# Minibinder mutations against a Micromonospora PH domain-containing protein

The target was a PH domain-containing protein from Micromonospora.

Target sequence: MASTALTADHLHIRFTAGERMWIRREHLTVPLTAVRDATAVTEPLRLARGARSGLAVSGFVKIGTWGVLGGPRQLVSARAGQPGLHLTVDRAVTGYDEILLSDPTAPTVADAIRHATRSRP

Starting binder sequence: DHLEKAIMIKVFEMYQERMAKLLEKVAKALAKSGGDDDDDDDDEEEIEEARARMRSFISAFLEFMDRMMEFLERQN

Predicted complex (target, then binder):
């Protein structure tokens, strides 16, 4: 499962060896200035939309990029039965419109991101 | 040895894609059964047990995927 680490200025997302096959990167560094919204969601799988490039087992797991033929471009690493992060981000900076990550600590991480972005002058 | 590593990684990628397709067929079959509540309580209990087993299998599959990719990437 992908992991997150939040610093004062950035959200660092690291992917597992298996996920790198589908996502085609080891990590993504998101500047907090590029985060427009951060929420915790109970079923992140349901928010992945559109055509995909990646692994999908409907209702169980999605890993890869959604929206590849149109619509919001989404970076997805999501599993059933876990809460997750839903990030709306600046596409020009990150390469994605949205990021969806299963994370058992999603409410805490989402709150921390929102606090960090609201505290910026 | 770089060629052998690349071949083994490619074969494992093909295995992952084929397994994902098989799992998708099972997942769709479960959704059809669970989405139609015409039957009694026993059928729903069996479907939920099957979904739980599927979640467990997918968790094991993803863990195996990670472990095998780590192993293949270290081999020279």
């Amino acid at each position: 499962m992908a992991s997150t680490a939040l610093t004062a200025d950035h959200l660092h997302i690291r992917f597992t060896a298996g996920e790198r096959m589908w996502i085609r990167r080891e990590h993504l560094t998101v500047p907090l200035t590029a985060v427009r919204d951060a929420t915790a969601v109970t079923e992140p799988l349901r928010l992945a939309r559109g055509a995909r490039s990646g692994l999908a087992v409907s209702g169980f797991v999605k890993i890869g990029t959604w929206g590849v033929l149109g619509g919001p471009r989404q970076l997805v690493s999501a599993r059933a039965g876990q809460p997750g992060l839903h990030l709306t981000v600046d596409r020009a900076v990150t390469g994605y419109d949205e990021i969806l990550l299963s994370d058992p600590t999603a409410p805490t991480v989402a709150d921390a991101i929102r606090h960090a972005t609201r505290s910026r002058p | 040895d770089h060629l052998e590593k690349a071949i083994m990684i490619k074969v494992f990628e093909m295995y992952q894609e084929r397994m994902a397709k098989l799992l998708e067929k099972v997942a769709k079959a479960l959704a059809k059964s669970g989405g139609d509540d015409d039957d009694d309580d026993d059928d729903e209990e069996e479907i939920e047990e099957a979904r739980a087993r599927m979640r467990s299998f997918i968790s094991a599959f993803l863990e195996f995927m990670d472990r095998m990719m780590e192993f293949l990437e270290r081999q020279n």

All structures and effects on binding described here were computed, and none has been tested in an experiment.

## The binder's second helix at target F60 and R20

The first mutant changed M to L at position 54, in the binder's second helix, where the methionine lay against target F60. The mutation was predicted to be harmless but brought no gain, so the starting sequence remained the best design so far. L54 touched the same ring, suggesting that either of these similarly sized hydrophobic side chains could cover it.

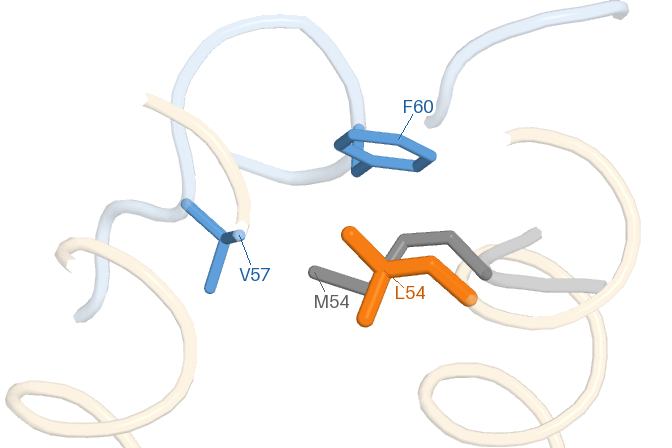
M to L at binder position 54 beside target V57 and F60, with the old side chain in gray, the new one in orange and target residues in blue. Dashes in these pictures mark polar contacts in a single prediction; the text goes by what most predictions agree on, which may be fewer bonds.

Near the end of that helix, binder E73 formed a salt bridge with target R20. Changing E to K at position 73 gave a mutant that ranked lower than the starting design. K73 found no stable partner on the target. The likely cost was the charge reversal, which removed an attraction and put a positive group near the arginine.

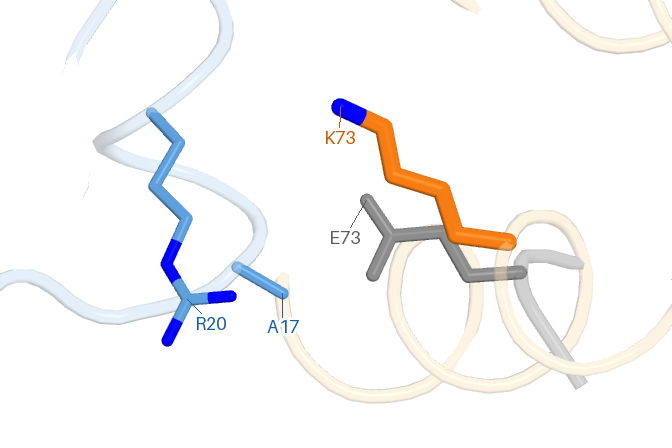
E to K at binder position 73, with target A17 and R20.

## The binder's first helix along target M21, W22 and V57

The next mutation was E to N at position 17, where the glutamate rested on target M21 and W22. The ranking hardly moved. N17 kept the contact with W22 but lost M21, while binder Q16 also came to touch W22. Neither the charge nor the full length of the glutamate seemed necessary.

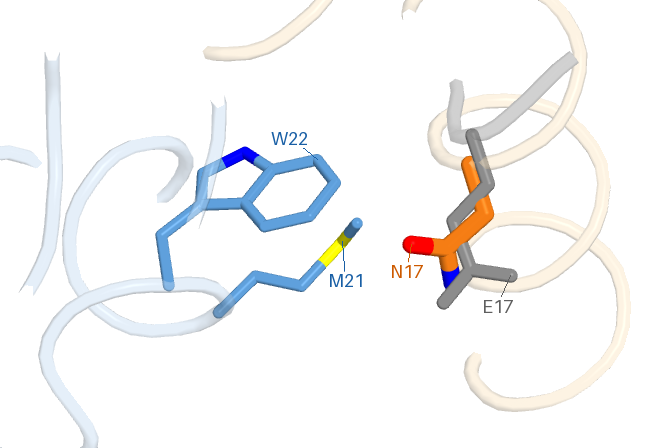
E to N at binder position 17, with target M21 and W22.

One turn earlier, binder E13 leaned on target M21. Replacing E with N at position 13 was predicted to be harmless. The shorter, neutral asparagine still reached M21, as might be expected for a contact that did not rely on charge. Neither asparagine was carried forward.

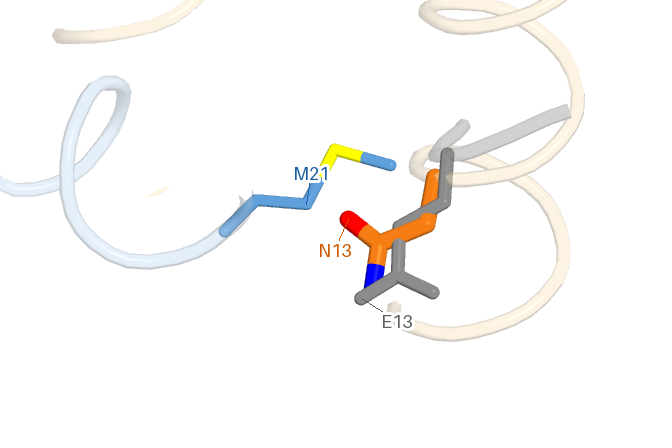
E to N at binder position 13, with target M21.

Further along, binder L23 sat against target V57, and the next mutant changed L to I at position 23. It ranked far lower than the starting design. I23 still touched V57, and binder E24 now did too, while binder M69 lost its contact with target G18. Those shifts hardly explain so large a drop. Isoleucine branches closer to the backbone than leucine and is somewhat less favorable in a helix, so it may have disturbed the fit between the binder's helices despite having the same volume.

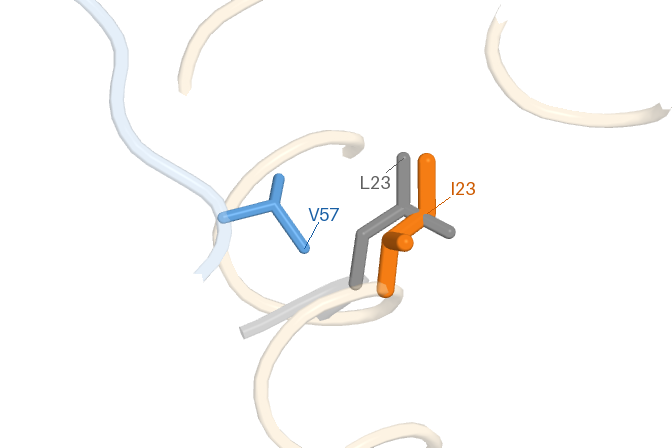
L to I at binder position 23, with target V57.

## The surface around target F60

In the second helix, binder R55 lay against target F60. With R changed to W at position 55, the mutant ranked about level with the starting design. The tryptophan also met F60, while binder I58 lost contact with target V61. Whatever the large ring added may have been offset by that small rearrangement.

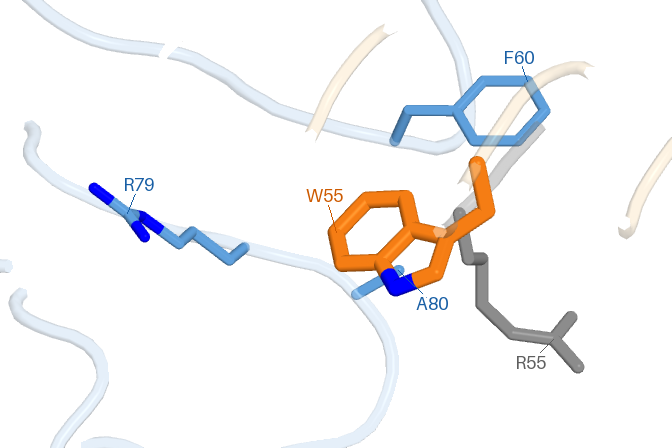
R to W at binder position 55, with target F60, R79 and A80.

Binder R51, a turn away, also bordered target F60. The mutation from R to Y at position 51 was predicted to be harmless, and the tyrosine simply took over the contact. An arginine's long stem can supply nonpolar surface, and an aromatic ring apparently served no better. Both aromatic mutants were set aside.

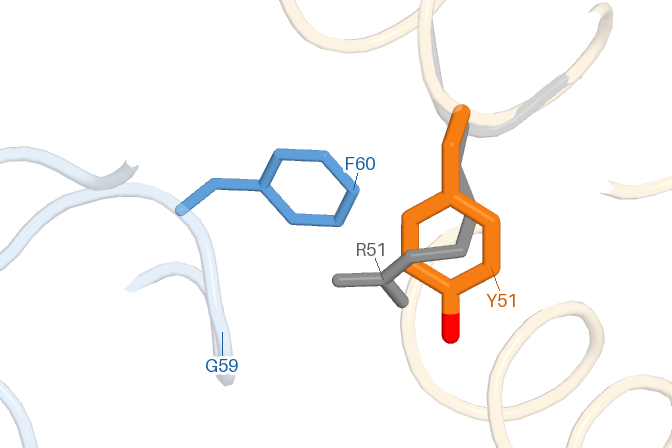
R to Y at binder position 51, with target G59 and F60.

From the first helix, the methyl group of binder A27 met target F60. Removing it, by changing A to G at position 27, was predicted to be harmful. G27 only grazed target V57 and F60. Binder E24 lost its hydrogen bonds to target S58 and paired with target R52 instead, and binder M65 came away from target W22. New contacts from binder A20 to target W22 and from binder L30 to target F60 did not make up the difference. The methyl group probably helped seat the helix, and glycine's flexibility may have added to the cost.

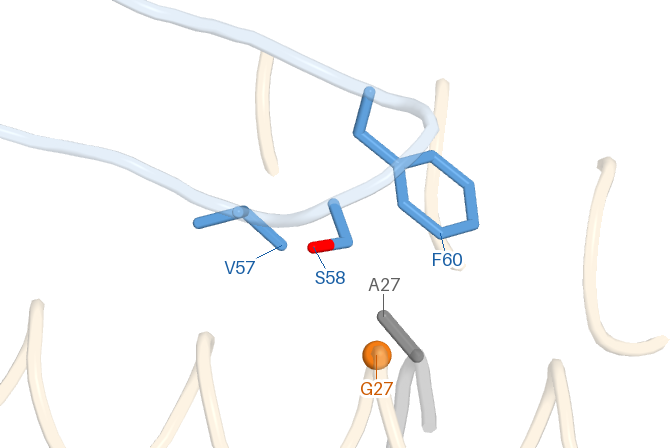
A to G at binder position 27, with target V57, S58 and F60.

Next came L to Q at position 30, where the leucine only brushed target F60. This mutant ranked about the same as the starting design and was not kept. Q30 was just as loosely engaged with the ring, so the position seemed too peripheral for its polarity to matter much.

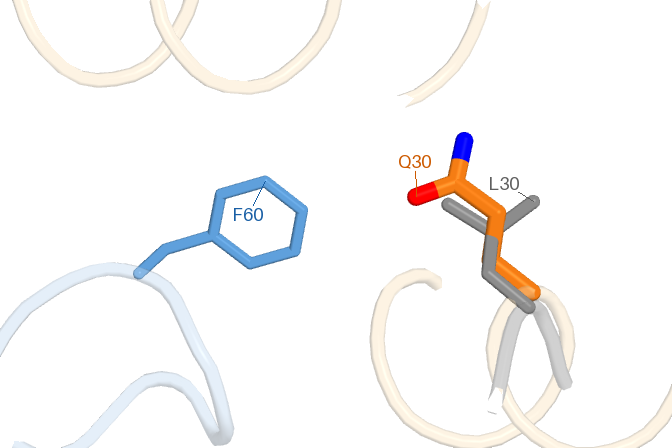
L to Q at binder position 30, with target F60.

Another mutant returned to the alanine against target F60, changing A to N at position 27. It ranked lower. N27 still touched F60 and added a hydrogen bond to the backbone of target S58, while binder M69 gained a contact with target M21. An extra hydrogen bond need not pay for taking a polar group out of water. Since glycine and asparagine both fared worse, the site probably preferred alanine's small nonpolar shape, its strong tendency to form a helix, or both.

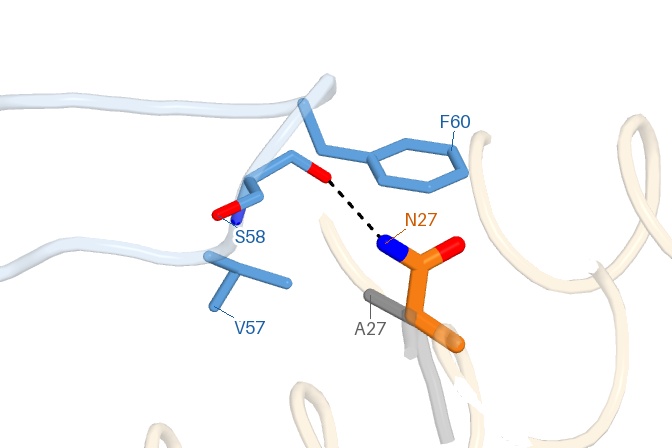
A to N at binder position 27, with target V57, S58 and F60.

## The target's short helix and the rim of F60

Binder M69, in the second helix, covered target A17 and G18 at the start of a short helix. Changing M to D at position 69 was predicted to be very harmful. The complex could no longer be modeled with confidence, so no new contacts could be assigned. Plausibly, the short, charged aspartate could not cover these small residues and was costly to bury against them.

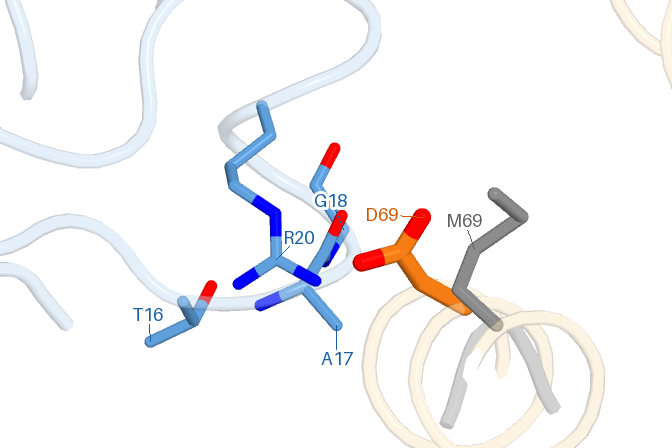
M to D at binder position 69, with the mutant laid onto the earlier design's pose beside target T16, A17, G18 and R20.

The following mutant changed E to F at position 13, the glutamate resting on target M21. Its rank was essentially unchanged. F13 reached both M21 and W22 of the target, but the wider contact brought no predicted benefit. With glutamate, asparagine and phenylalanine all performing alike, this looked like a permissive edge position.

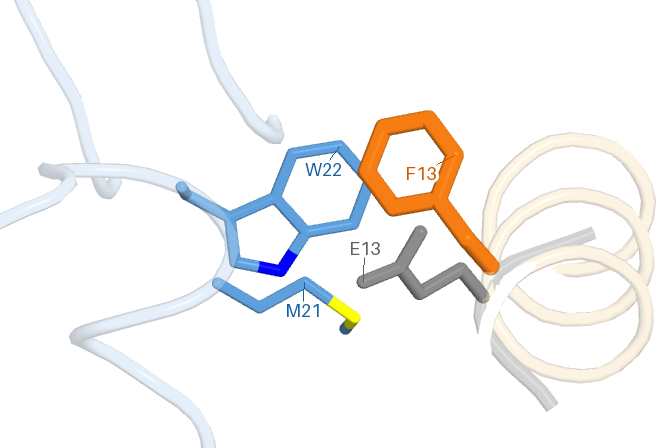
E to F at binder position 13, with target M21 and W22.

Back where binder R51 bordered target F60, a change from R to M at position 51 proved harmless in the prediction. M51 kept that contact, and binder Q16 gained a hydrogen bond to target W22 some distance away. As with tyrosine, the result suggested that some side-chain surface near the ring was enough and the positive charge was dispensable.

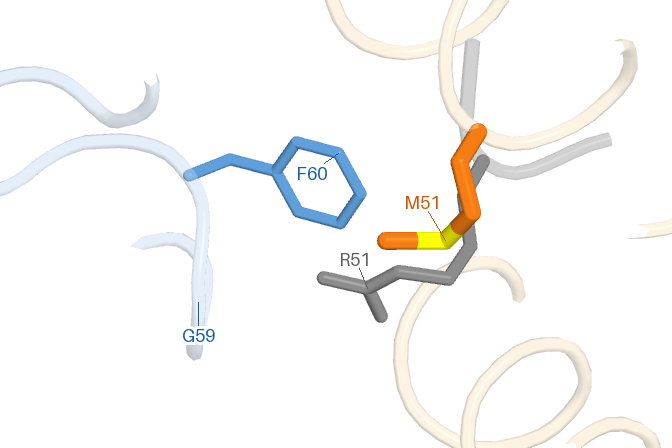
R to M at binder position 51, with target G59 and F60.

The other arginine on target F60 had its charge reversed, from R to E at position 55. This mutant ranked neither appreciably higher nor lower. E55 still lay against F60, and binder Q16 both touched target W22 and hydrogen-bonded to it. Positive, negative and aromatic residues had now all been tolerated at position 55, probably because the end of the side chain could stay in water.

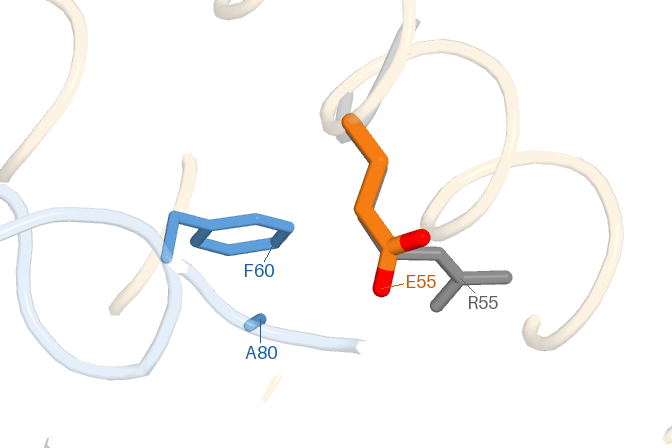
R to E at binder position 55, with target F60 and A80.

Binder M65 nestled against target G18 and W22. A mutant with M changed to K at position 65 ranked far lower, leaving the starting sequence as the best design so far. K65 touched target G18, M21 and W22, and contact with W22 was gained by binder L62 and lost by binder E17. The lysine clearly reached the target, so the likelier problem was a charge held in nonpolar surroundings with no salt bridge to compensate.

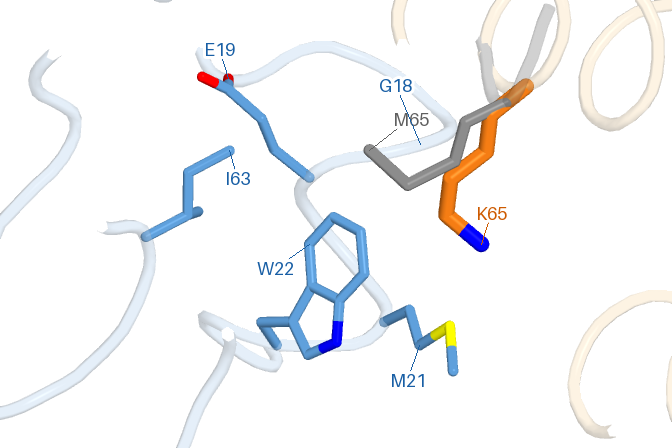
M to K at binder position 65, with target G18, E19, M21, W22 and I63.

## The target's S58 loop and the surface at G18

In the first helix, binder E24 lay against target S58 and hydrogen-bonded to both its side chain and its backbone. The mutation from E to D at position 24 was predicted to be helpful, and this mutant became the best design so far. D24 preserved the hydrogen bonding and rested against target V57, while binder K28 came into contact with S58. Aspartate offers the same carboxylate on a shorter arm, which may have let the helix sit closer to the loop, with less side-chain motion to give up on binding.

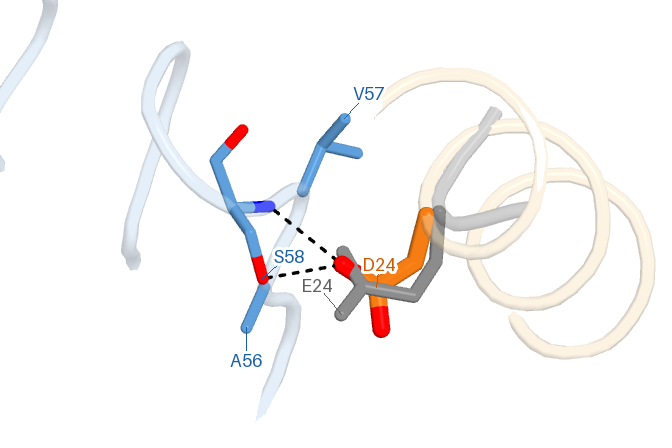
E to D at binder position 24, with target A56, V57 and S58.

In the design carrying D24, binder M65 touched target G18, M21 and W22. Changing M to G at position 65 gave a mutant that ranked higher than that design, and the mutation was kept. G65 made only glancing contact with G18. Binder A20 also lost target L55, binder L62 lost target V61, and D24 kept its hydrogen bond to the backbone of target S58 but not to the side chain.

These losses do not explain the gain. One possibility is that the site was crowded, and removing the side chain let the binder settle closer to the target's helix. That would also fit the poor result for lysine, which kept the bulk and added a charge, although lysine was tried only in the design with E24.

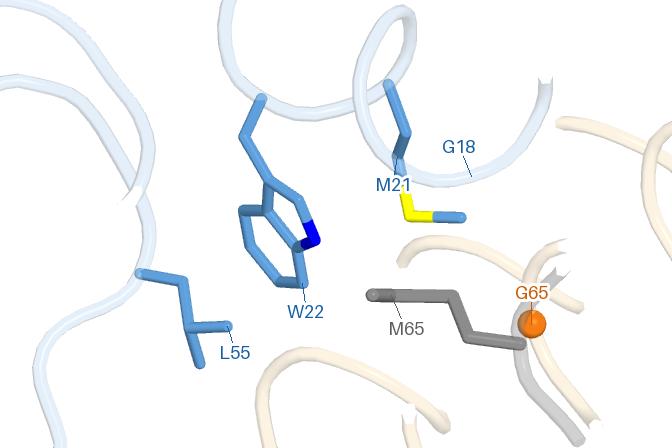
M to G at binder position 65, with target G18, M21, W22 and L55.

## The resulting complex

The best design overall carried two mutations, E to D at position 24 and M to G at position 65. It ranked higher than the starting design, and its interface was predicted with confidence.

Final binder sequence: DHLEKAIMIKVFEMYQERMAKLLDKVAKALAKSGGDDDDDDDDEEEIEEARARMRSFISAFLEFGDRMMEFLERQN

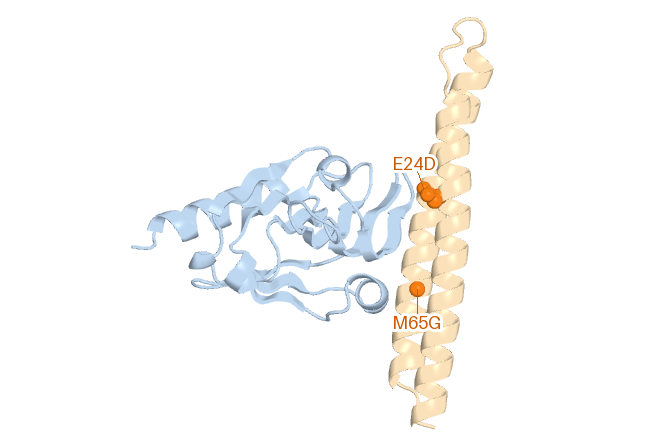
The whole final complex, with the target in pale blue, the binder in pale orange and the positions changed from the start marked by orange spheres.

## What this target wants from a binder

Around target V57, S58 and F60, the predictions favored a precise fit: leucine at binder position 23, alanine at 27, and a short acid at 24 hydrogen-bonded to the S58 backbone. At the target's short helix, they favored keeping methionine at binder position 69 over target A17, an acid at 73 opposite target R20, and glycine at 65 facing target G18.

In the final model, binder I58 also lay against target V57, F60 and V61, binder F61 met target L55, binder L62 met target R79, and binder D66 hydrogen-bonded to target T16 and the G18 backbone. These positions were never mutated, so their preferences remained unknown.

Binder positions 13, 17, 30, 51, 54 and 55 accepted every replacement tried, but none brought a predicted gain, even the large aromatics. The predictions argued most strongly against isoleucine at 23, lysine at 65 and aspartate at 69, and also against glycine or asparagine at 27 and lysine at 73. Overall, they favored well-fitting side chains and suitably placed charges over added bulk.